The surface covered by this nanobody joined a helical stretch near the target's N terminus to the neighbouring β-strands, offering both nonpolar side chains and acidic groups. The target was a LytR/AlgR family response regulator transcription factor from Spirosomataceae, possibly a single domain of it.

Target sequence: MGRVKELKQNIHLMSVNSSLLYLEASSNYTIIHYRNGEREVSSYNLQVFEKMLEDLPSFKRIHRSYIVNMKHVTNVKSDESAVSLINGTNLRISRRSRVLLK

Starting nanobody (VHH) sequence: QVQLVESGGGLAQAGGSLRLSCAASGRTFGTYSTAWFRQPPGKEREFVAAGSALLGKTYYADSVKGRFTISRDNAKNTVYLQMNSLKPEDTAVYYCAAKDMGITPRPGSFSYWGQGTQVTVSS

Predicted starting complex, target first:
């Protein structure tokens, strides 16, 4: 059936209009955070989303718990421990991810 | 800007079926979450069904669950509401609505609305 293929198509379309703010791991689920503050919960884990988003340069896995849309990052803390998003949310950057963001 | 036009409303007998369509113009539904609301005579607009653009998840009011099905055809830029086992209490003006992101099923969270199509179910 192509449910993963459909999801990949949909998430790529949404990346164009910048509606996705960040994705958050929650146990085996992913919480999808929209720019307007709404959320949806997916039964796919964050690793599945990371693979779907690997071809989209604006999305970065910054922590085992977060994939962030870099288009919505307003600030990176001076010690590179966190990013701030357009809605005021702060997300931690893992030590491993700080190397990748440099 | 997206403009929405409903069609397919009309008169049905109790136990019958109708299929409503909502065609978009100006932009595709692609990234828009969509919903159907209805306004029964003398009552406030109430949620019927919604479809998440991203996940393809569908949500239904308890009063229609099992009887109504929301679907979309992105190639035709159209959202449908299949209404089976109709009851007189399903009589209402049905509205198609869309929003850029999210799926909160409240009228105030939707930015785009159709003009409505009347559904009347006789006993």
């Amino acid at each position: 059936m192509g449910r993963v293929k459909e999801l990949k198509q949909n998430i790529h379309l949404m990346s164009v209009n910048s509606s996705l703010l960040y994705l958050e791991a929650s146990s085996n689920y992913t919480i999808i955070h929209y720019r307007n503050g709404e959320r949806e919960v997916s039964s796919y884990n964050l690793q599945v989303f990371e693979k779907m988003l690997e071809d989209l340069p604006s999305f970065k896995r910054i922590h085992r718990s977060y994939i962030v849309n870099m288009k919505h990052v307003t600030n990176v803390k001076s010690d590179e421990s966190a990013v701030s998003l357009i809605n005021g949310t702060n997300l931690r950057i893992s030590r491993r991810s700080r190397v990748l963001l440099k | 800007q997206v403009q929405l036009v409903e069609s397919g409303g009309g008169l049905a007998q109790a136990g019958g079926s109708l299929r409503l369509s909502c065609a978009a113009s100006g932009r595709t539904f692609g990234t828009y979450s969509t919903a159907w609301f209805r306004q029964p005579p003398g009552k406030e607009r109430e949620f019927v069904a919604a479809g998440s653009a991203l996940l393809g998840k569908t949500y239904y009011a308890d009063s229609v669950k099992g009887r109504f099905t929301i679907s979309r055809d992105n190639a035709k830029n159209t959202v449908y509401l299949q209404m089976n086992s109709l009851k007189p209490e399903d009589t209402a003006v049905y509205y198609c609505a869309a929003k850029d992101m999210g799926i909160t099923p409240r009228p105030g969270s939707f930015s785009y609305w159709g003009q409505g199509t009347q559904v009347t179910v006789s006993s």

Every structure and binding outcome here came from computation, not experiment. Residues are numbered sequentially along each chain, without an antibody scheme.

In the starting model, Thr31 of the binder's CDR1 loop lay against target Leu13 and Met14. In CDR2, Leu54 rested among target Leu7, Asn10, Ile11, Met14 and Ile32. In CDR3, Lys99, Ile103 and Thr104 converged on target Glu38. This nanobody was the first working design, the best sequence so far, from which each candidate was made and against which it was judged.

Introducing Leu55Arg + Ser109Asp into the binder greatly decreased its predicted affinity. Leu55 had lain against target Ile32, Glu40 and Ser42, while Ser109 had only grazed target Glu38. The candidate could not be placed reliably, so its contacts were unknown. A long, charged arginine may have fitted poorly, or the aspartate may have been repelled by Glu38.

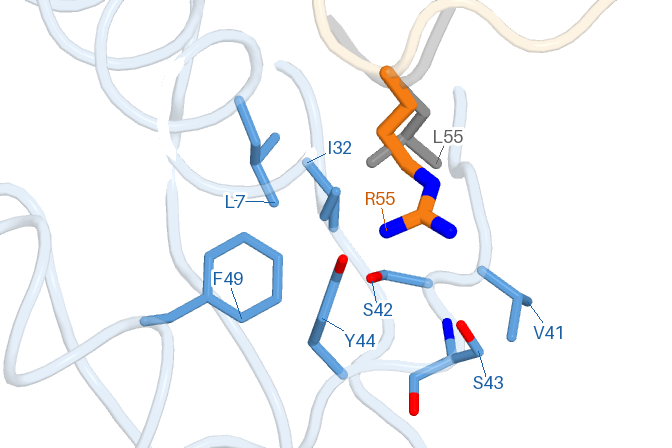
Leu55Arg is overlaid on the earlier pose near target Leu7, Ile32, Ser42 and Phe49, with the old side chain gray, the new one orange and target residues blue. Here and below, any dashes link polar atoms that lie close in one sampled model; the text goes by what most predictions agree on, which may be fewer bonds.

The Thr31Arg + Met101Leu candidate looked like a long step backward in predicted binding. Arg31 touched target Ser15 but gave up threonine's contacts with Leu13 and Met14 and its hydrogen bond to Asn17. Leu101 kept target Ser19, Tyr34 and Asn36 as neighbours but lost Arg35 and a backbone hydrogen bond to Asn36. Binder Ala53 also lost its bond to target Asn10, suggesting that the disturbance spread to another loop.

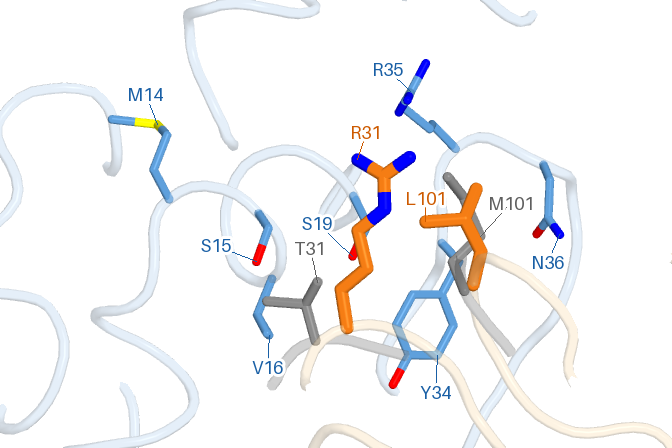
Thr31Arg and Met101Leu are shown with target Met14, Ser15, Ser19, Tyr34 and Asn36.

As for Gly30Ala + Gly102Ala, the binder was predicted to end up binding far worse. Ala30 brushed target Leu13, and Ala102 settled against target Tyr34 and Glu40, where the glycines had made little contact. However, binder Ile103 lost its backbone hydrogen bond to target Glu38 and its contact with Glu40. Even one added methyl group may have displaced the adjoining loop.

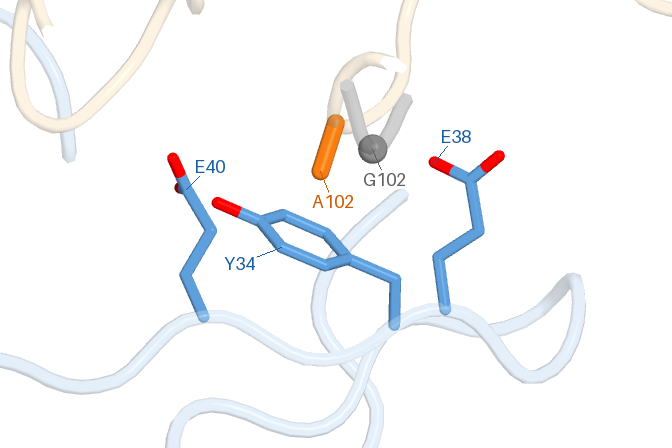
Gly102Ala is shown beside target Tyr34, Glu38 and Glu40.

The computed effect of Ala53Asn + Met101Arg on binding was strongly negative. Ala53 had bonded through its backbone to target Asn10, and Met101 had stretched across target Ser19, Tyr34, Arg35 and Asn36. No dependable model of the new complex emerged. Placing a positive charge near target Arg35 was one plausible cause, although the larger side chain at binder position 53 could also have contributed.

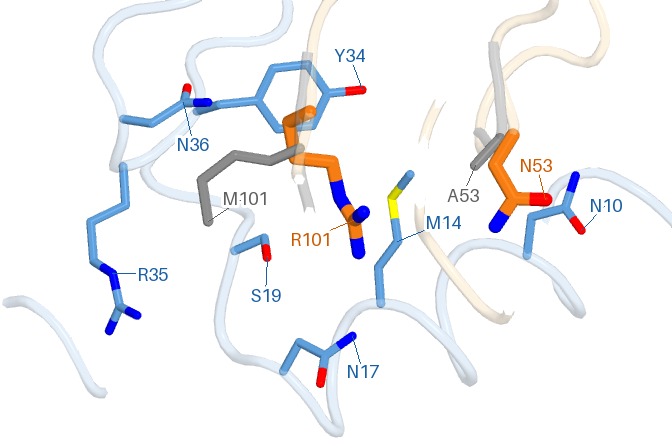
Ala53Asn and Met101Arg appear with target Asn10, Met14, Tyr34 and Arg35.

With Ser52Pro + Leu54Ala in the candidate, the working design remained by far the better predicted binder. The new binding arrangement was uncertain, leaving only the chemistry to reason from. Proline lacked the hydroxyl with which Ser52 had bonded to target Glu40, and alanine removed most of the nonpolar surface that Leu54 had presented to target Leu7, Ile11 and Ile32.

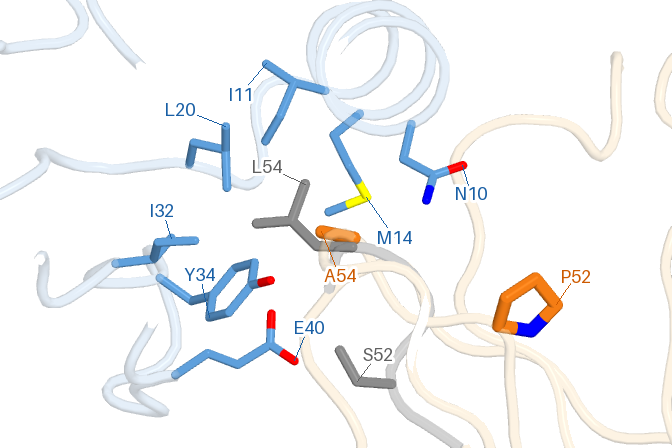
Ser52Pro and Leu54Ala are shown among target Asn10, Ile11, Ile32 and Glu40.

Introducing Met101His + Gly102Val sharply lowered the expected affinity. His101 retained target Ser19 and Tyr34 but no longer reached Arg35 or Asn36. Val102 pressed against target Tyr34 and Glu38 and formed a backbone hydrogen bond to the latter, while binder Ile103 and Thr104 lost theirs. The new bond apparently came at the expense of a better arrangement.

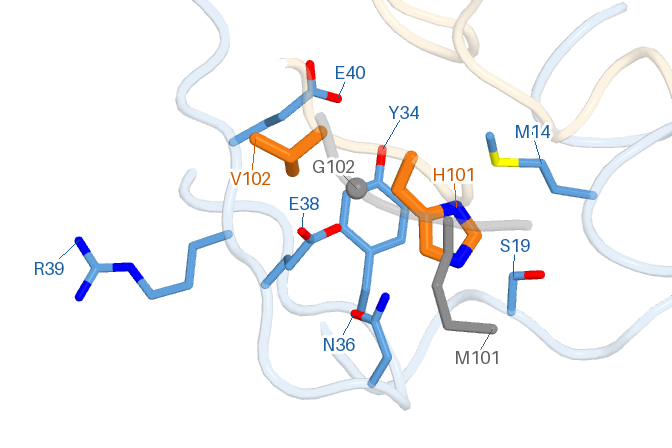
Met101His and Gly102Val are drawn with target Ser19, Tyr34, Asn36 and Glu38.

The Leu55Gly + Lys99Leu candidate looked like a major setback in the predictions, and its position on the target could not be established. Glycine removed the side chain that had met target Ile32, Glu40 and Ser42. Leucine could not reproduce the salt bridge from Lys99 to target Glu38. Either loss might have accounted for the result.

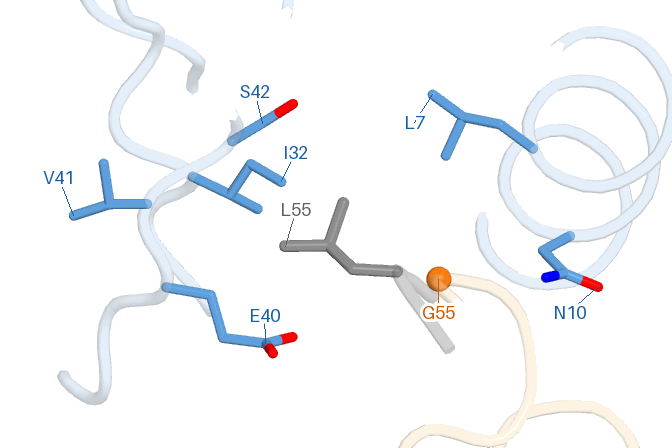
Leu55Gly is overlaid on the earlier pose beside target Ile32, Glu40 and Ser42.

As for Ser52His + Ala53Glu, modelled binding ended up much weaker. The small original residues had hydrogen-bonded to target Glu40 and Asn10, respectively, but the candidate gave no trustworthy structure for comparison. Larger side chains may have crowded CDR2, and the added negative charge may have been unwelcome near target Glu40.

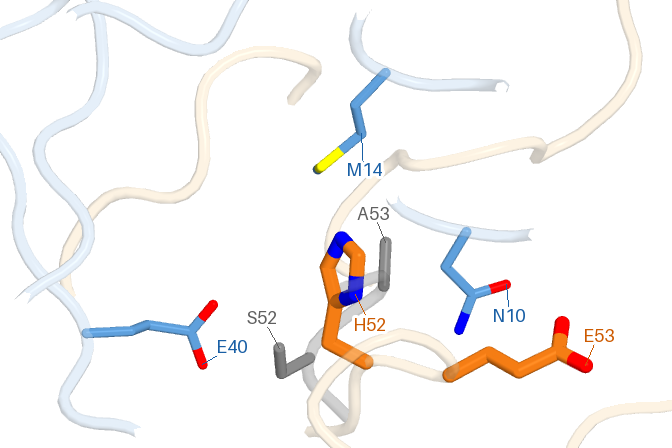
Ser52His and Ala53Glu are superimposed on the earlier pose with target Asn10, Met14 and Glu40.

The predicted effect of Ser52Phe + Ser109Thr on binding was severely negative, again without a reliable placement. Phenylalanine put a bulky ring where a hydroxyl had bonded to target Glu40. It seemed the likelier cause, since Ser109Thr was a conservative change at the fringe of the interface, but the two were not separated.

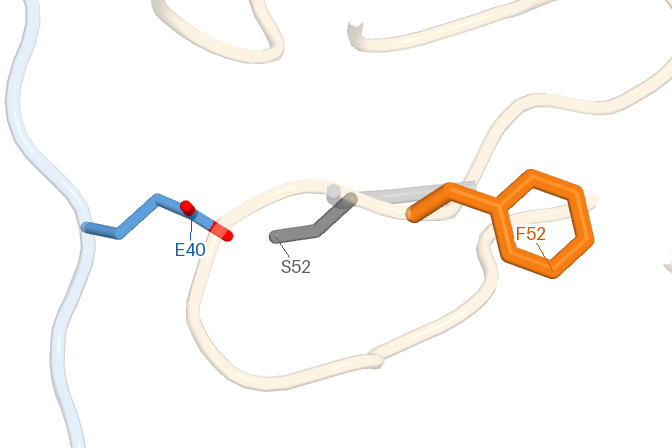
Ser52Phe is laid onto the earlier pose next to target Glu40.

With Leu55Thr + Arg106Asp in place, the candidate roughly matched the working design in predicted binding. Thr55 gave up leucine's contacts with target Ile32 and Ser42 but stayed against Glu40 and gained a hydrogen bond to it, which may have compensated. Binder position 106 made no lasting contact before or after. Neither change was kept.

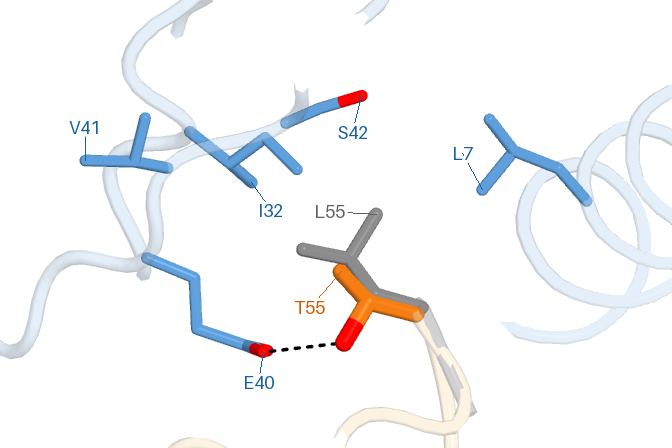
Leu55Thr is shown with target Ile32, Glu40 and Ser42.

Introducing Leu55Ile + Thr104Leu decreased the binder's computed affinity. Ile55 exchanged target Ile32 for Leu7 and Phe49, while binder Leu54 lost packing against target Leu7 and Asn10, and binder Lys57 lost its bond to the backbone of target Val41. Leu104 kept the backbone hydrogen bond to target Glu38 but had no hydroxyl for the side-chain bond. The losses seemed to outweigh the new packing.

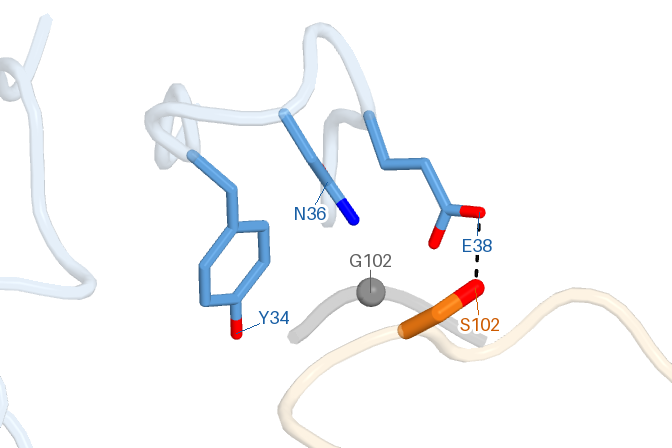
Gly102Ser is shown near target Tyr34, Asn36 and Glu38.

That comparison followed the Gly30Asp + Gly102Ser candidate, which had looked like a large step backward in predicted binding and yielded no credible complex. Gly30 had made no steady contact, and Gly102 had only skimmed target Tyr34 and Glu38. As with alanine and valine, serine at binder position 102 may have lacked room, although the aspartate could not be ruled out. The starting sequence remained the working design after both this candidate and Leu55Ile + Thr104Leu.

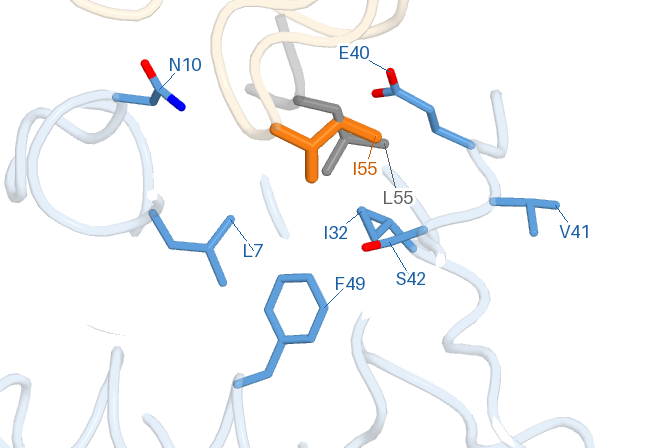
Leu55Ile is drawn among target Leu7, Ile32, Glu40 and Phe49.

As for Gly30Arg + Ile103Val, the binder ended up with better predicted binding. Where glycine had offered no side chain, Arg30 hydrogen-bonded to target Gln9 and Asn10 and lay along Leu13, a combination suited to arginine's polar tip and long aliphatic stem. Val103 preserved isoleucine's backbone bond to target Glu38 and its contact with Glu40. The new contacts pointed toward the arginine, but neither change was tested alone. Both entered the working design.

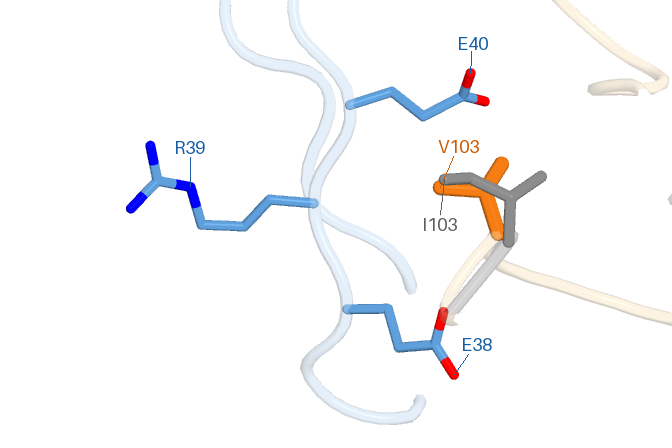
Ile103Val is shown alongside target Glu38, Arg39 and Glu40.

The effect of Thr31Ser + Leu54Phe on modelled binding was positive. Phe54 kept target Leu7, Ile11 and Ile32 and the backbone bond to Asn10. It no longer lay against target Met14, but reached Val16, Leu20, Phe49 and Met52, suggesting that the ring filled a hydrophobic pocket more completely than leucine had. Ser31 traded threonine's contacts for a hydrogen bond to target Ser15, and binder Leu55 gained target Phe49. The changes were carried forward together, their separate contributions unknown.

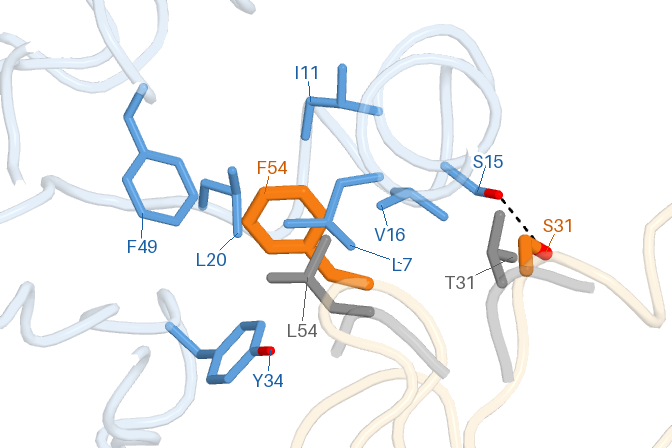
Thr31Ser and Leu54Phe appear with target Leu7, Ile11, Ser15, Val16, Leu20 and Phe49.

When Ser31Asn + Gly102His was tried, the working design remained much the stronger predicted binder. The candidate had no well-defined placement. Asparagine may have upset the bond from binder Ser31 to target Ser15, and histidine added a ring at a position where smaller replacements for glycine had already accompanied large losses.

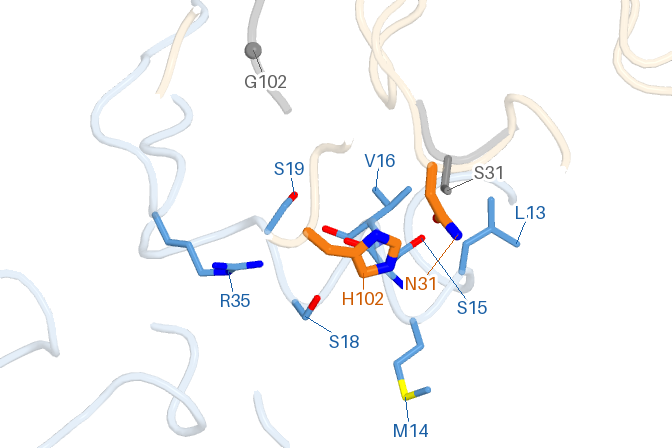
Ser31Asn and Gly102His are overlaid on the earlier pose near target Leu13, Ser15, Ser19 and Arg35.

Introducing Phe54Met + Thr104Ser reduced the predicted affinity. Met54 still met target Leu7, Ile11 and Leu20, but lost Val16, Ile32, Phe49 and Met52. Ser104, despite retaining a hydroxyl, lost threonine's hydrogen bonds to target Glu38, and binder Ser31 lost its bond to target Ser15. A flexible chain was probably a poor substitute for the ring, and threonine's methyl group may have helped orient its hydroxyl.

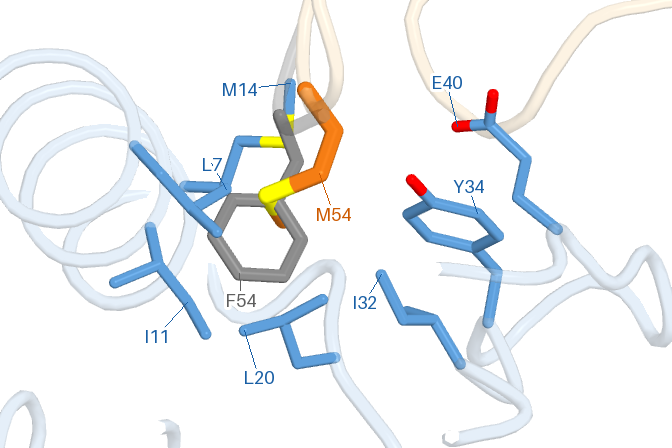
Phe54Met is shown among target Leu7, Ile11, Met14, Leu20 and Tyr34.

The Ser31Tyr + Lys99Thr candidate looked like a steep decline in computed binding. Tyr31 only brushed target His12 and Ser15, without serine's hydrogen bond, and Thr99 forfeited the salt bridge to target Glu38. Binder Arg106 and Ser109 engaged Glu38 instead, but binder Arg30, Phe54 and Met101 lost interactions with target Asn10, Leu7 and Tyr34, respectively. Replacing the salt bridge from elsewhere apparently did not restore the fit.

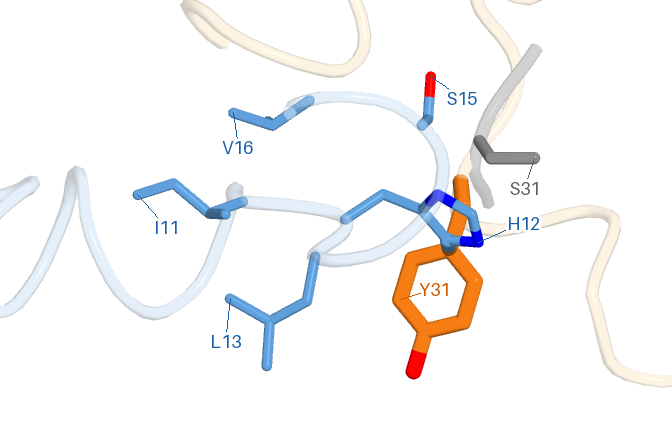
Ser31Tyr is drawn beside target His12, Leu13 and Ser15.

The best design overall carried Gly30Arg + Thr31Ser + Leu54Phe + Ile103Val. It was predicted to bind better than the starting nanobody, and its interface was modelled with confidence.

Final sequence: QVQLVESGGGLAQAGGSLRLSCAASGRTFRSYSTAWFRQPPGKEREFVAAGSAFLGKTYYADSVKGRFTISRDNAKNTVYLQMNSLKPEDTAVYYCAAKDMGVTPRPGSFSYWGQGTQVTVSS

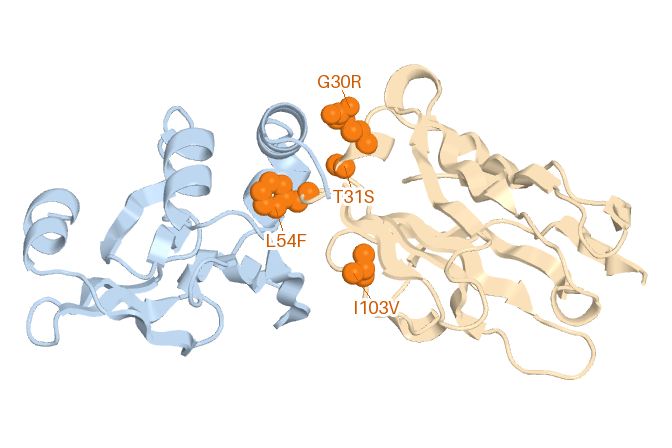
The whole final complex is shown with the target pale blue, the binder pale orange and the side chains that differ from the start as orange spheres.

The predictions favored a binder that filled the target's hydrophobic pocket while preserving the polar contacts around it. At binder position 54, the best design used phenylalanine, and candidates with alanine or methionine fell behind. Leucine suited position 55, where threonine also appeared tolerable. Along the target helix, the preferred CDR1 combined a long hydrogen-bond donor, Arg30, with a small hydroxyl residue, Ser31.

On the strands, target Glu40 took hydrogen bonds from binder Ser52 and Tyr59, and the backbone of target Val41 took one from binder Lys57. Target Glu38 was held by the charge of binder Lys99, the backbones of Val103 and Thr104, and the hydroxyl of Thr104, while the flexible binder Met101 covered target Tyr34 through Asn36. Because changes always came in pairs, preferences at single positions remained inferences. Within that limit, the predictions favored keeping binder Lys99, Met101 and Thr104, and avoiding added bulk at Ser52, Ala53 and Gly102.